# Editing a minibinder against a copper amine oxidase-like N-terminal domain

The surface covered by this 64-residue helical minibinder is a patch of strands and connecting loops, with a mix of hydrophobic, polar and charged side chains. It belongs to a copper amine oxidase-like N-terminal domain-containing protein from Caldisericota, and the sequence may represent just one domain. Every structure and every verdict on binding here was predicted by computation, not measured.

Target: MPVNFIPKTKIVLQVGNSVALVNDKTVKLDASPKIVKDRTLVPLRFIAEAFGADVQWNSVFKLVIIKLQDKEIILQIGTSYASVGDKKYILDTAPIIDKGYTMVPIRFIAEALNSSVEWDSTTKTVTIVYPK

Starting binder: MKSFSKSYYYVFEIVMKLLQEYRDDEEVWLLLLKIAKEIIKNGGEPTEELQMRLKKAMKILEKR

Computed backbone of the complex, before any changes:
Amino acid sequence: MPVNFIPKTKIVLQVGNSVALVNDKTVKLDASPKIVKDRTLVPLRFIAEAFGADVQWNSVFKLVIIKLQDKEIILQIGTSYASVGDKKYILDTAPIIDKGYTMVPIRFIAEALNSSVEWDSTTKTVTIVYPK
Amino acid sequence: MKSFSKSYYYVFEIVMKLLQEYRDDEEVWLLLLKIAKEIIKNGGEPTEELQMRLKKAMKILEKR
């Protein structure tokens, strides 16, 4: 399917809330968004899979490997580095592991997954739309 | 007892250490990621393709 024909997926997350919306339907999260060092971190696998990505974990190399459409993203845990379409990307905050789930800054989601991301500081709500 | 080859474990350990060591060298780090992906894909088997990629990586590192 050409990129301009991919239907949009909208995700709404809230800091501290284990319930998210995916296209206005409620979904339970295992790891809620959180604020760390003044950055909003969100669960990477949940978001990528909601956009139709294949997500693999390799414990030997500490890599999260994401395939979304024709794009491959590789995140190295323990560093602030990722590969996005075979180019090095530096995260503004290192990923953390929360309850066994990789948490990444929302800027990484916007840039690596070609998404629009809106943050509402009053409600602490993140709205993510893919594709951008 | 069927034991896994010590060379497979050693290759995994070397590549992991190199990924950390060269994390600030974009060209080398991206090459090491490609090698890590090949190792993951083949379950650590020493394929001819993996050996060629390792030789290419070592040659680039010698220029550093």
């Amino acid at each position: 399917m050409p990129v301009n024909f991919i239907p949009k997926t909208k995700i709404v997350l809230q800091v501290g809330n284990s319930v998210a919306l995916v296209n206005d339907k409620t979904v339970k999260l295992d790891a809620s968004p959180k604020i760390v060092k003044d950055r909003t971190l969100v669960p990477l696998r949940f978001i990528a899979e909601a956009f139709g990505a294949d997500v693999q974990w390799n414990s030997v190399f500490k890599l999260v490997i994401i395939k979304l459409q024709d794009k491959e993203i590789i995140l190295q845990i323990g560093t602030s580095y990722a590969s996005v379409g075979d180019k090095k990307y530096i995260l503004d905050t290192a990923p953390i592991i929360d309850k066994g789930y990789t948490m990444v800054p929302i800027r990484f989601i916007a840039e690596a997954l070609n998404s629009s991301v809106e943050w509402d500081s009053t409600t602490k709500t993140v709205t993510i739309v893919y594709p951008k | 007892m069927k034991s896994f080859s010590k060379s497979y474990y050693y290759v995994f350990e070397i590549v992991m250490k190199l990924l950390q060591e060269y994390r600030d060298d974009e060209e080398v780090w991206l090459l090491l990621l490609k090698i890590a992906k090949e190792i993951i894909k083949n379950g650590g088997e020493p394929t001819e393709e993996l050996q060629m990629r390792l030789k290419k990586a070592m040659k680039i590192l010698e220029k550093r």

Each round edited the best design so far, called the parent, and was compared with it. Edits always refer to binder residues.

Round 1. R23P changed a loop arginine and L61V shortened a leucine in helix 3. The starting binder could not be placed reliably on the target, so neither had known contacts. The variant was expected to be a weaker binder and was dropped. Its position was also uncertain, leaving the loss unexplained.

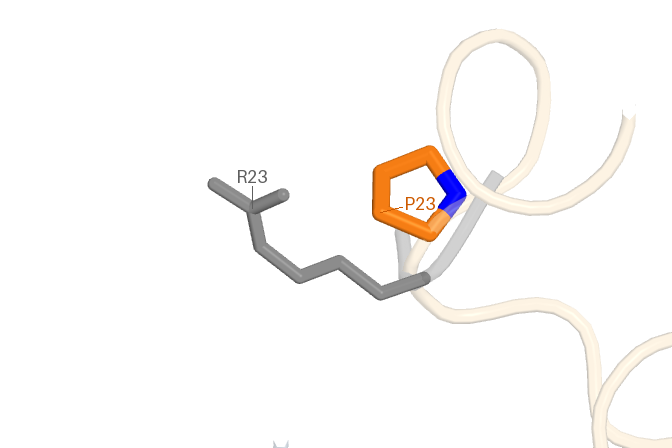
R23P, with the old binder laid onto the new pose and no target residue near enough to draw; close-ups show old side chains in gray, new ones in orange and target residues in blue. Here and below, any dashes link polar atoms that lie close in one sampled model; a bond that most other predictions lack is treated as absent in the text.

Round 2. A36K and I40A altered two helix 2 residues whose contacts were likewise unknown. A weaker binder was expected, and the parent stayed. No dependable pose emerged, though adding a charge and trimming an isoleucine may have eroded a hydrophobic face of the helix.

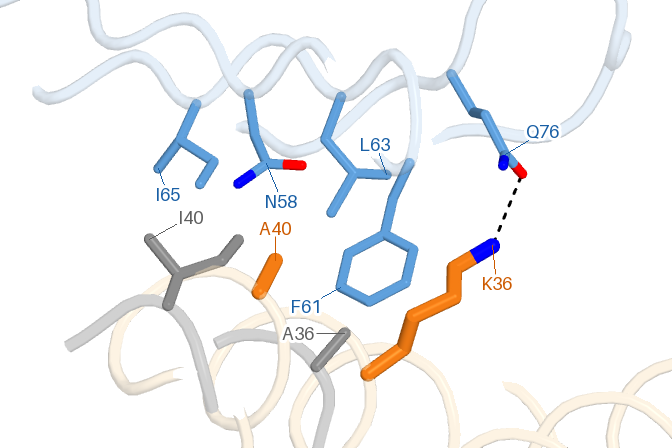
A36K and I40A with target N58, F61, L63, I65 and Q76.

Round 3. L19F in helix 1 and W29F in helix 2 put phenylalanine at two positions with no established partners. Predicted binding was about unchanged, and neither edit was kept. F19 lay against target Q76 and F29 against target Y81, A82 and K88, but these contacts brought no clear advantage.

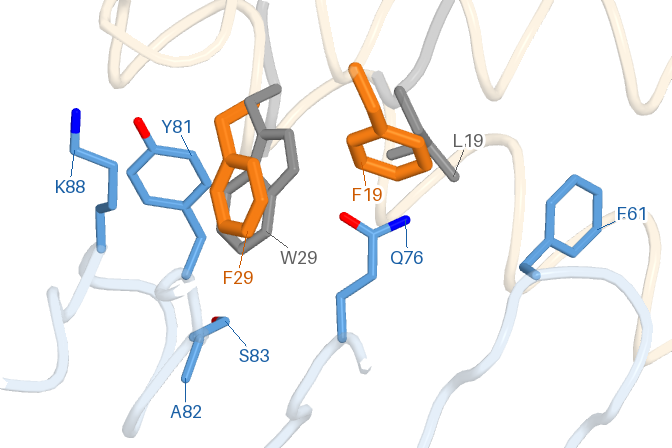
L19F and W29F with target F61, Q76, Y81, A82, S83 and K88.

Round 4. R23K preserved the positive charge of the loop arginine, still without known contacts. The variant was expected to bind about as well as the parent, which was retained. K23 rested on target T79 and Y81 and made a backbone hydrogen bond with target K88. At this stage the two long, basic side chains seemed interchangeable.

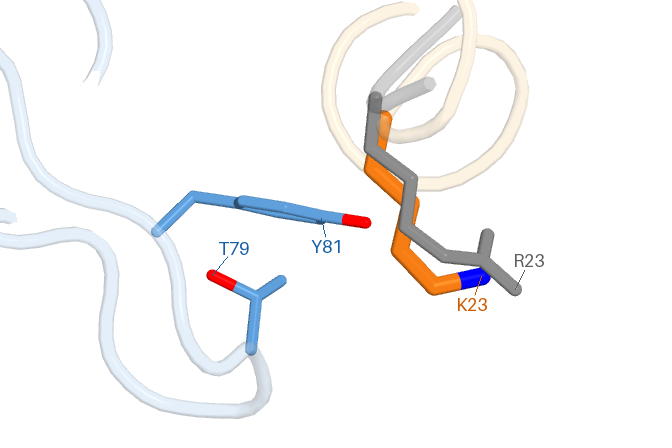
R23K with target T79 and Y81.

Round 5. L33F enlarged a helix 2 leucine whose place on the target was undetermined. The result was expected to be a weaker binder and was set aside. The pose remained unresolved, so a poor fit for the rigid ring was only a possibility.

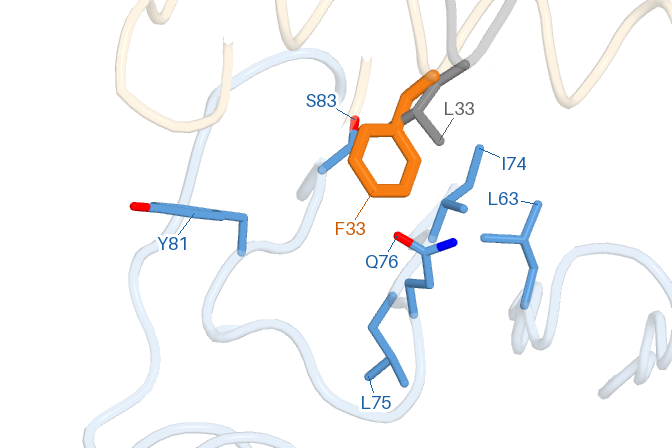
L33F with target L63, I74, L75, Q76, Y81 and S83.

Round 6. L30F made the same substitution one turn earlier in helix 2, again with no known contacts. This design was expected to be a stronger binder and became the parent. F30 settled against target S83, D86, K87 and K88. Its broad ring probably helped seat the helix, since even lysines offer hydrocarbon stems to lean on.

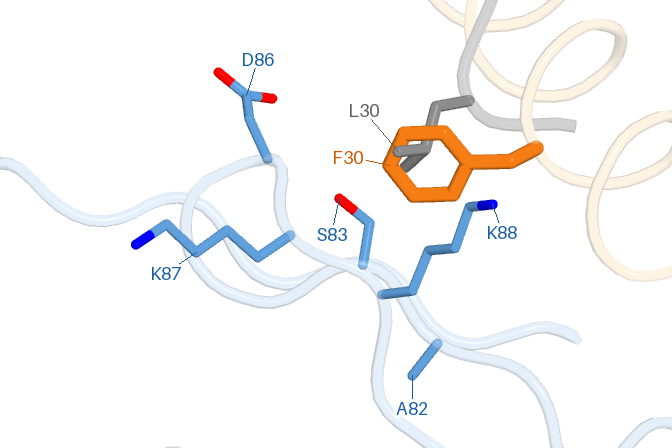
L30F with target A82, S83, D86, K87 and K88.

Round 7. E27K and K37E reversed two charges in helix 2. E27 had grazed target K88, while K37 had formed salt bridges with target E72 and D86 and lain against target I74. The pair was expected to make a weaker binder and was discarded. The pose became uncertain again. Both edits put like charges near each other, a plausible cause, but their effects were not separated.

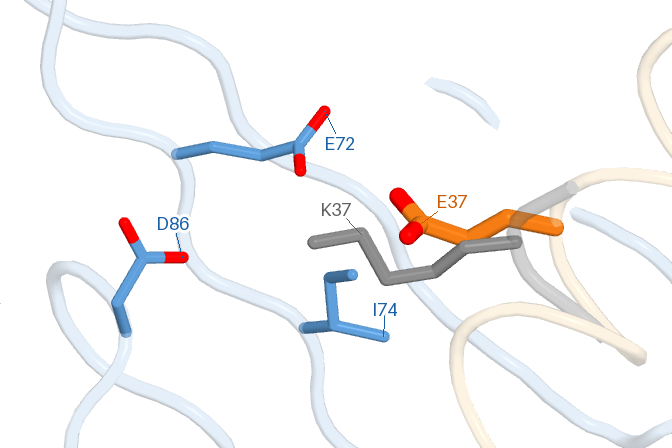
K37E with target E72, I74 and D86.

Round 8. F12Q replaced a helix 1 ring that brushed target V60 and F61, and D25F replaced a loop aspartate that just reached target Y81. No real change in binding was expected, so the parent stood. Q12 leaned on target V60, and F25 found no lasting partner. Neither old contact appeared important, unless the two effects cancelled.

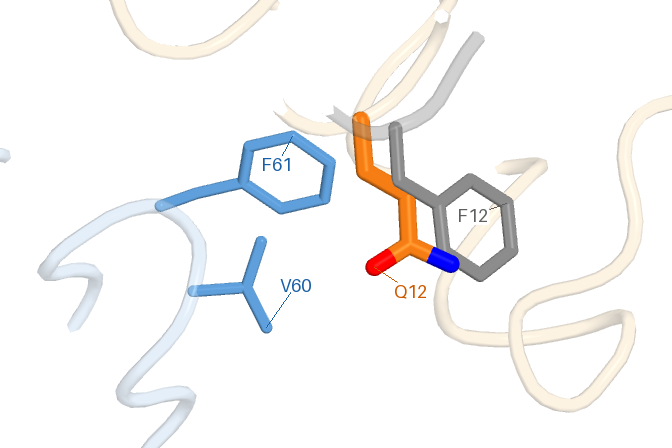
F12Q with target V60 and F61.

Round 9. M16R changed a helix 1 methionine lying against target V60 and F61. A stronger binder was expected, and the edit was carried forward. R16 touched the same two residues, so the contacts alone did not explain the gain. Arginine may have kept the hydrophobic contact through its stem while offering a charged tip to water or the aromatic ring.

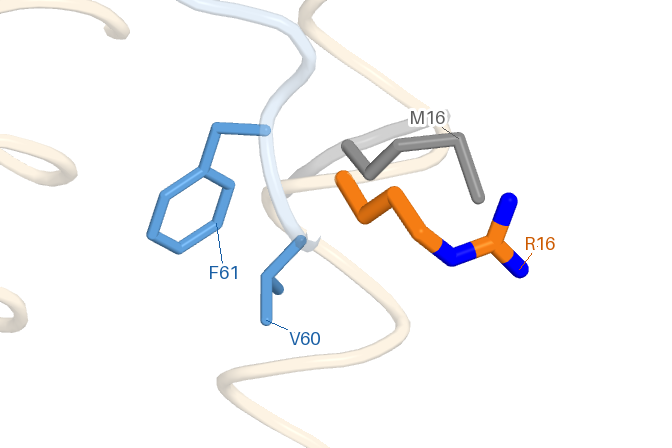
M16R with target V60 and F61.

Round 10. V15I enlarged a helix 1 valine resting on target F61, and D24N neutralized a loop aspartate that skimmed target Y81. Together they were expected to give a stronger binder, and both were kept. I15 stayed on target F61, and N24 gained a backbone hydrogen bond with target Y81. Binder R23 traded its backbone hydrogen bond with target T79 for packing against it. Fuller coverage of the ring, a better seated loop, or both could have been responsible.

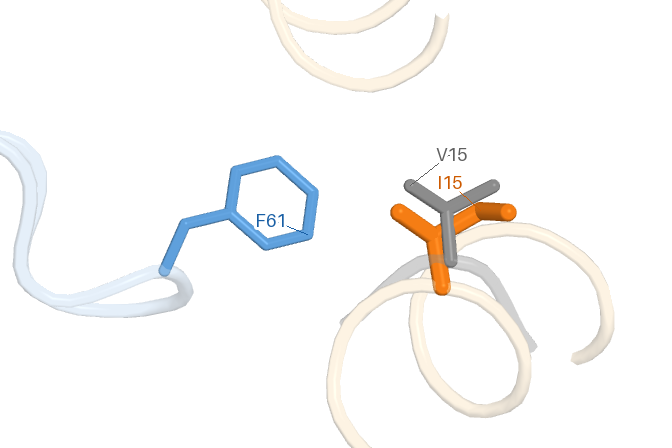
V15I with target F61.

Round 11. L33P substituted the helix 2 leucine that sat against target L63. The variant was expected to be a much weaker binder and was rejected. P33 met target I74 instead, while binder K37 lost its contact with that residue and binder E26 stopped packing against target K88. Proline lacks the amide hydrogen a helix needs and probably distorted this one.

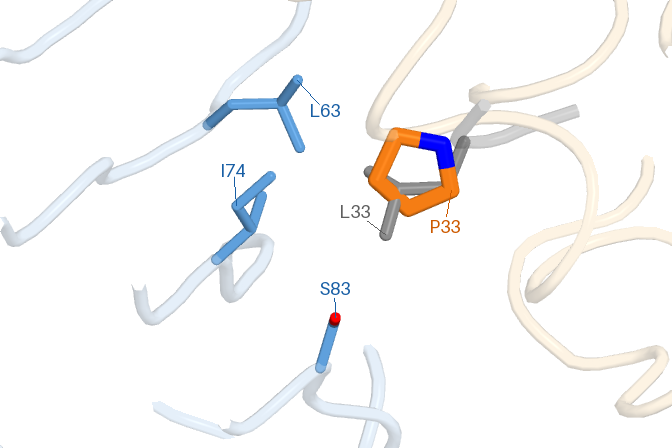
L33P with target L63, I74 and S83.

Round 12. R23K and N24G changed the loop residues that lay on target T79 and hydrogen-bonded to target Y81, respectively. A much weaker binder was expected, and neither edit survived. K23 still reached target T79, but G24 only grazed target Y81, and the salt bridge from binder E26 to target K88 disappeared. Glycine may have loosened the loop. R23K had been neutral alone, but in a different parent, so it could not be cleared.

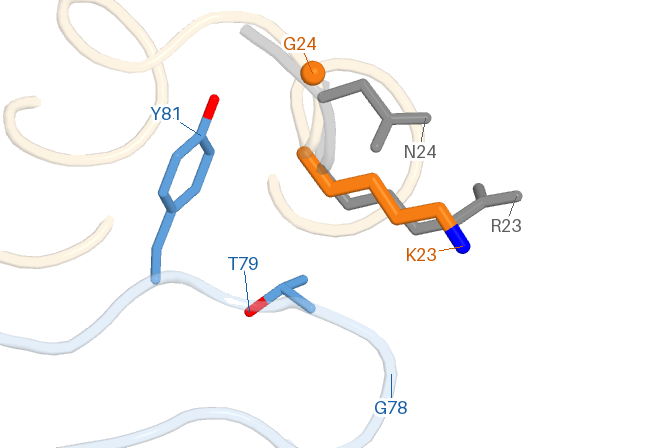
R23K and N24G with target G78, T79 and Y81.

Round 13. R23M and N24V made the same two residues, the partners of target T79 and Y81, hydrophobic. This design was expected to be a far weaker binder and was dropped. M23 had no consistent contact, although V24 kept the backbone hydrogen bond. Binder R16 lost target F61 and binder F30 lost target A82, suggesting that the loop influenced how both helices sat.

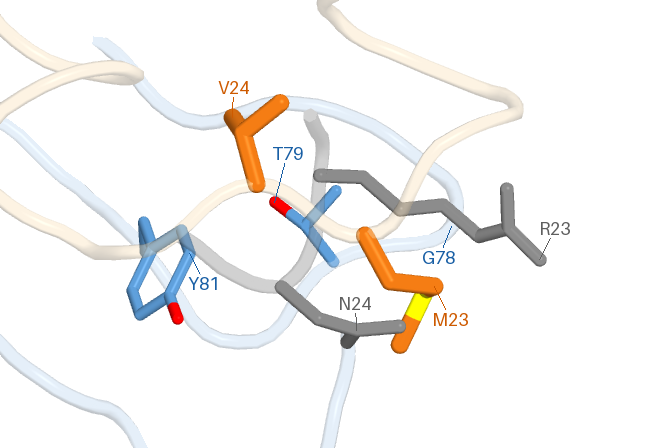
R23M and N24V with target G78, T79 and Y81.

Round 14. N24L changed only the asparagine bonded to target Y81. The expectation was a much weaker binder, and the parent remained. The backbone hydrogen bond persisted, but binder R23, E26 and F30 lost their respective contact with target T79, salt bridge to K88 and contact with A82. That bond was evidently not enough, and the asparagine side chain probably helped shape the loop.

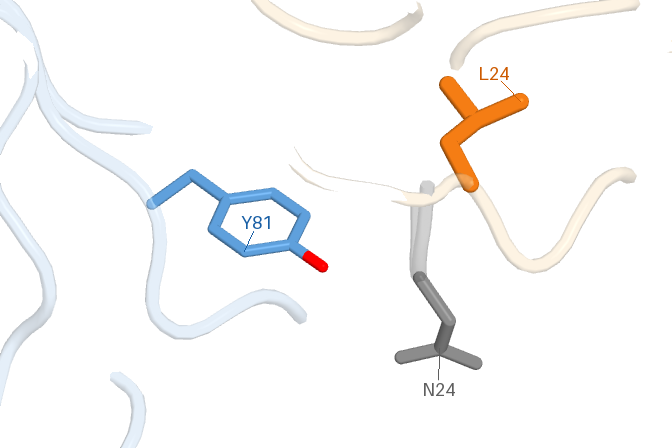
N24L with target Y81.

Round 15. R16Y put a ring in place of the helix 1 arginine covering target V60 and F61. It was expected to yield a weaker binder and was not kept. Y16 touched target F61 and K62 but not V60. Since arginine had also beaten methionine, its charge combined with flexible reach may have mattered more than hydrophobic bulk.

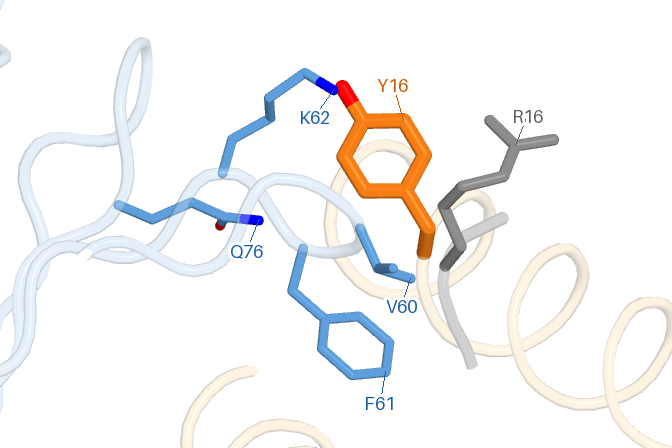
R16Y with target V60, F61, K62 and Q76.

Round 16. D25Y replaced the loop aspartate at the fringe of target Y81. The variant was expected to be a far weaker binder and was discarded. Y25 made equally slight contact, and binder N24 lost its backbone hydrogen bond with target Y81. Phenylalanine had been tolerated here in round 8, alongside F12Q, so a ring may have become disruptive only once the loop had formed that bond.

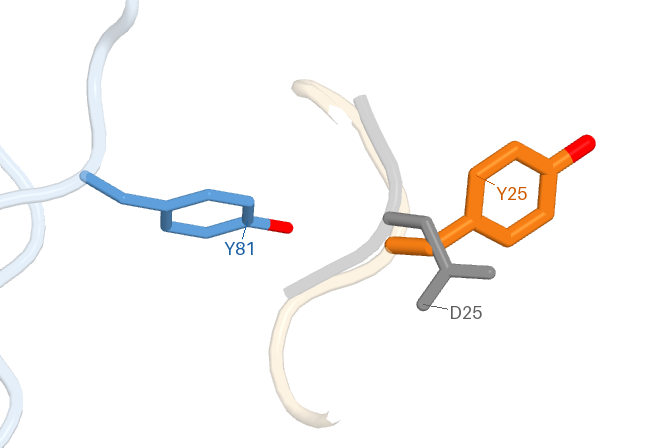
D25Y with target Y81.

Round 17. R23N shortened and neutralized the loop arginine resting on target T79. A weaker binder was expected, so arginine stayed. N23 only brushed target G78, T79 and Y81, and binder F30 lost target A82. Reach and positive charge together may have mattered, since lysine had held this contact and methionine had not.

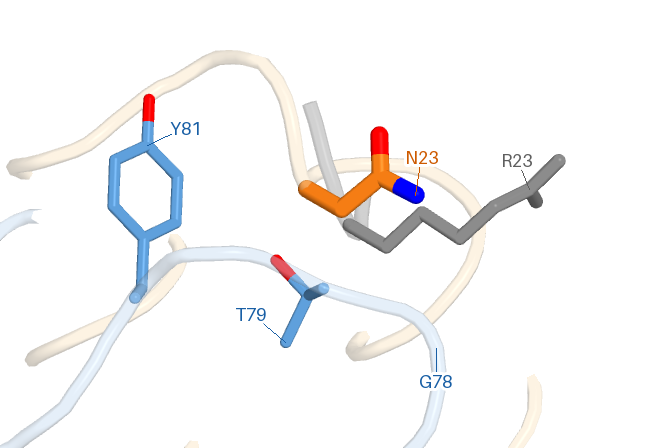
R23N with target G78, T79 and Y81.

Round 18. W29Q replaced a helix 2 tryptophan that hydrogen-bonded to target Q76 and lay across target T79, Y81 and A82. This variant was expected to be a much weaker binder and was rejected. It could no longer be placed reliably. Glutamine can donate a hydrogen bond but lacks a broad, flat surface, which was probably the greater need.

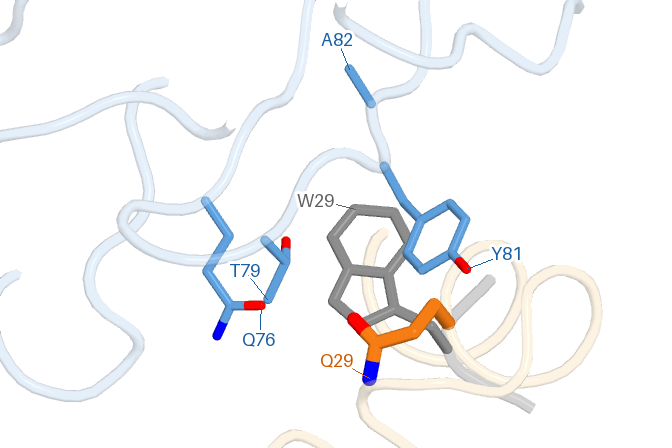
W29Q with target Q76, T79, Y81 and A82.

Round 19. F12S shrank the helix 1 residue now resting on target V60, and I60V trimmed a helix 3 residue with no regular target contact. The combination was expected to be a stronger binder and became the parent. S12 touched target F61, while binder V60 remained off the interface. Binder R16 moved from target V60 to K62, binder L19 gained a backbone hydrogen bond with target Q76, and binder F30 reached target Y81. Removing the ring may have let helix 1 settle, but an indirect effect of I60V could not be excluded.

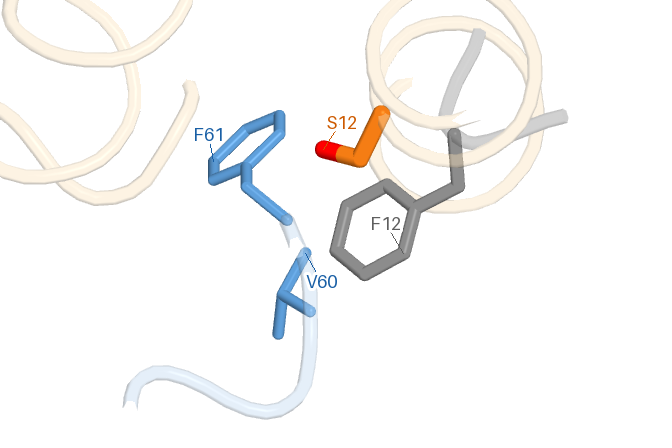
F12S with target V60 and F61.

The round 19 design was the best overall, carrying F12S, V15I, M16R, D24N, L30F and I60V. It was expected to be a much stronger binder than the start, and its interface was predicted with confidence.

Final binder: MKSFSKSYYYVSEIIRKLLQEYRNDEEVWFLLLKIAKEIIKNGGEPTEELQMRLKKAMKVLEKR

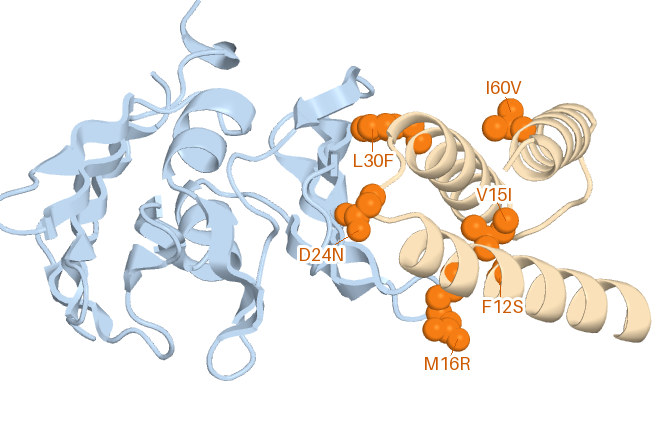
The whole final complex, with the target in pale blue, the binder in pale orange and side chains that differ from the start as orange spheres.

For this target, the predictions favor surrounding its F61 with mostly aliphatic side chains, supplied here by binder I15, L19, A36, I39 and I40. Arginine suited binder position 16 best, and serine suited position 12, though only in a paired edit. They also favor aromatic anchors at binder W29 and F30, spanning target Q76, T79, Y81, A82 and K88, with binder L33 against target L63 and I74.

Around these, the models favor complementary charges, with binder K37 facing target E72 and D86 and binder E26 facing target K88. The binder loop fared best with long, basic R23 on target T79, followed by the small, polar N24 and D25 beside target Y81. The predictions argue against reversing the helix 2 charges, putting proline or phenylalanine at binder position 33, losing the ring at 29, or placing glycine or hydrophobic residues at 24 and tyrosine at 25.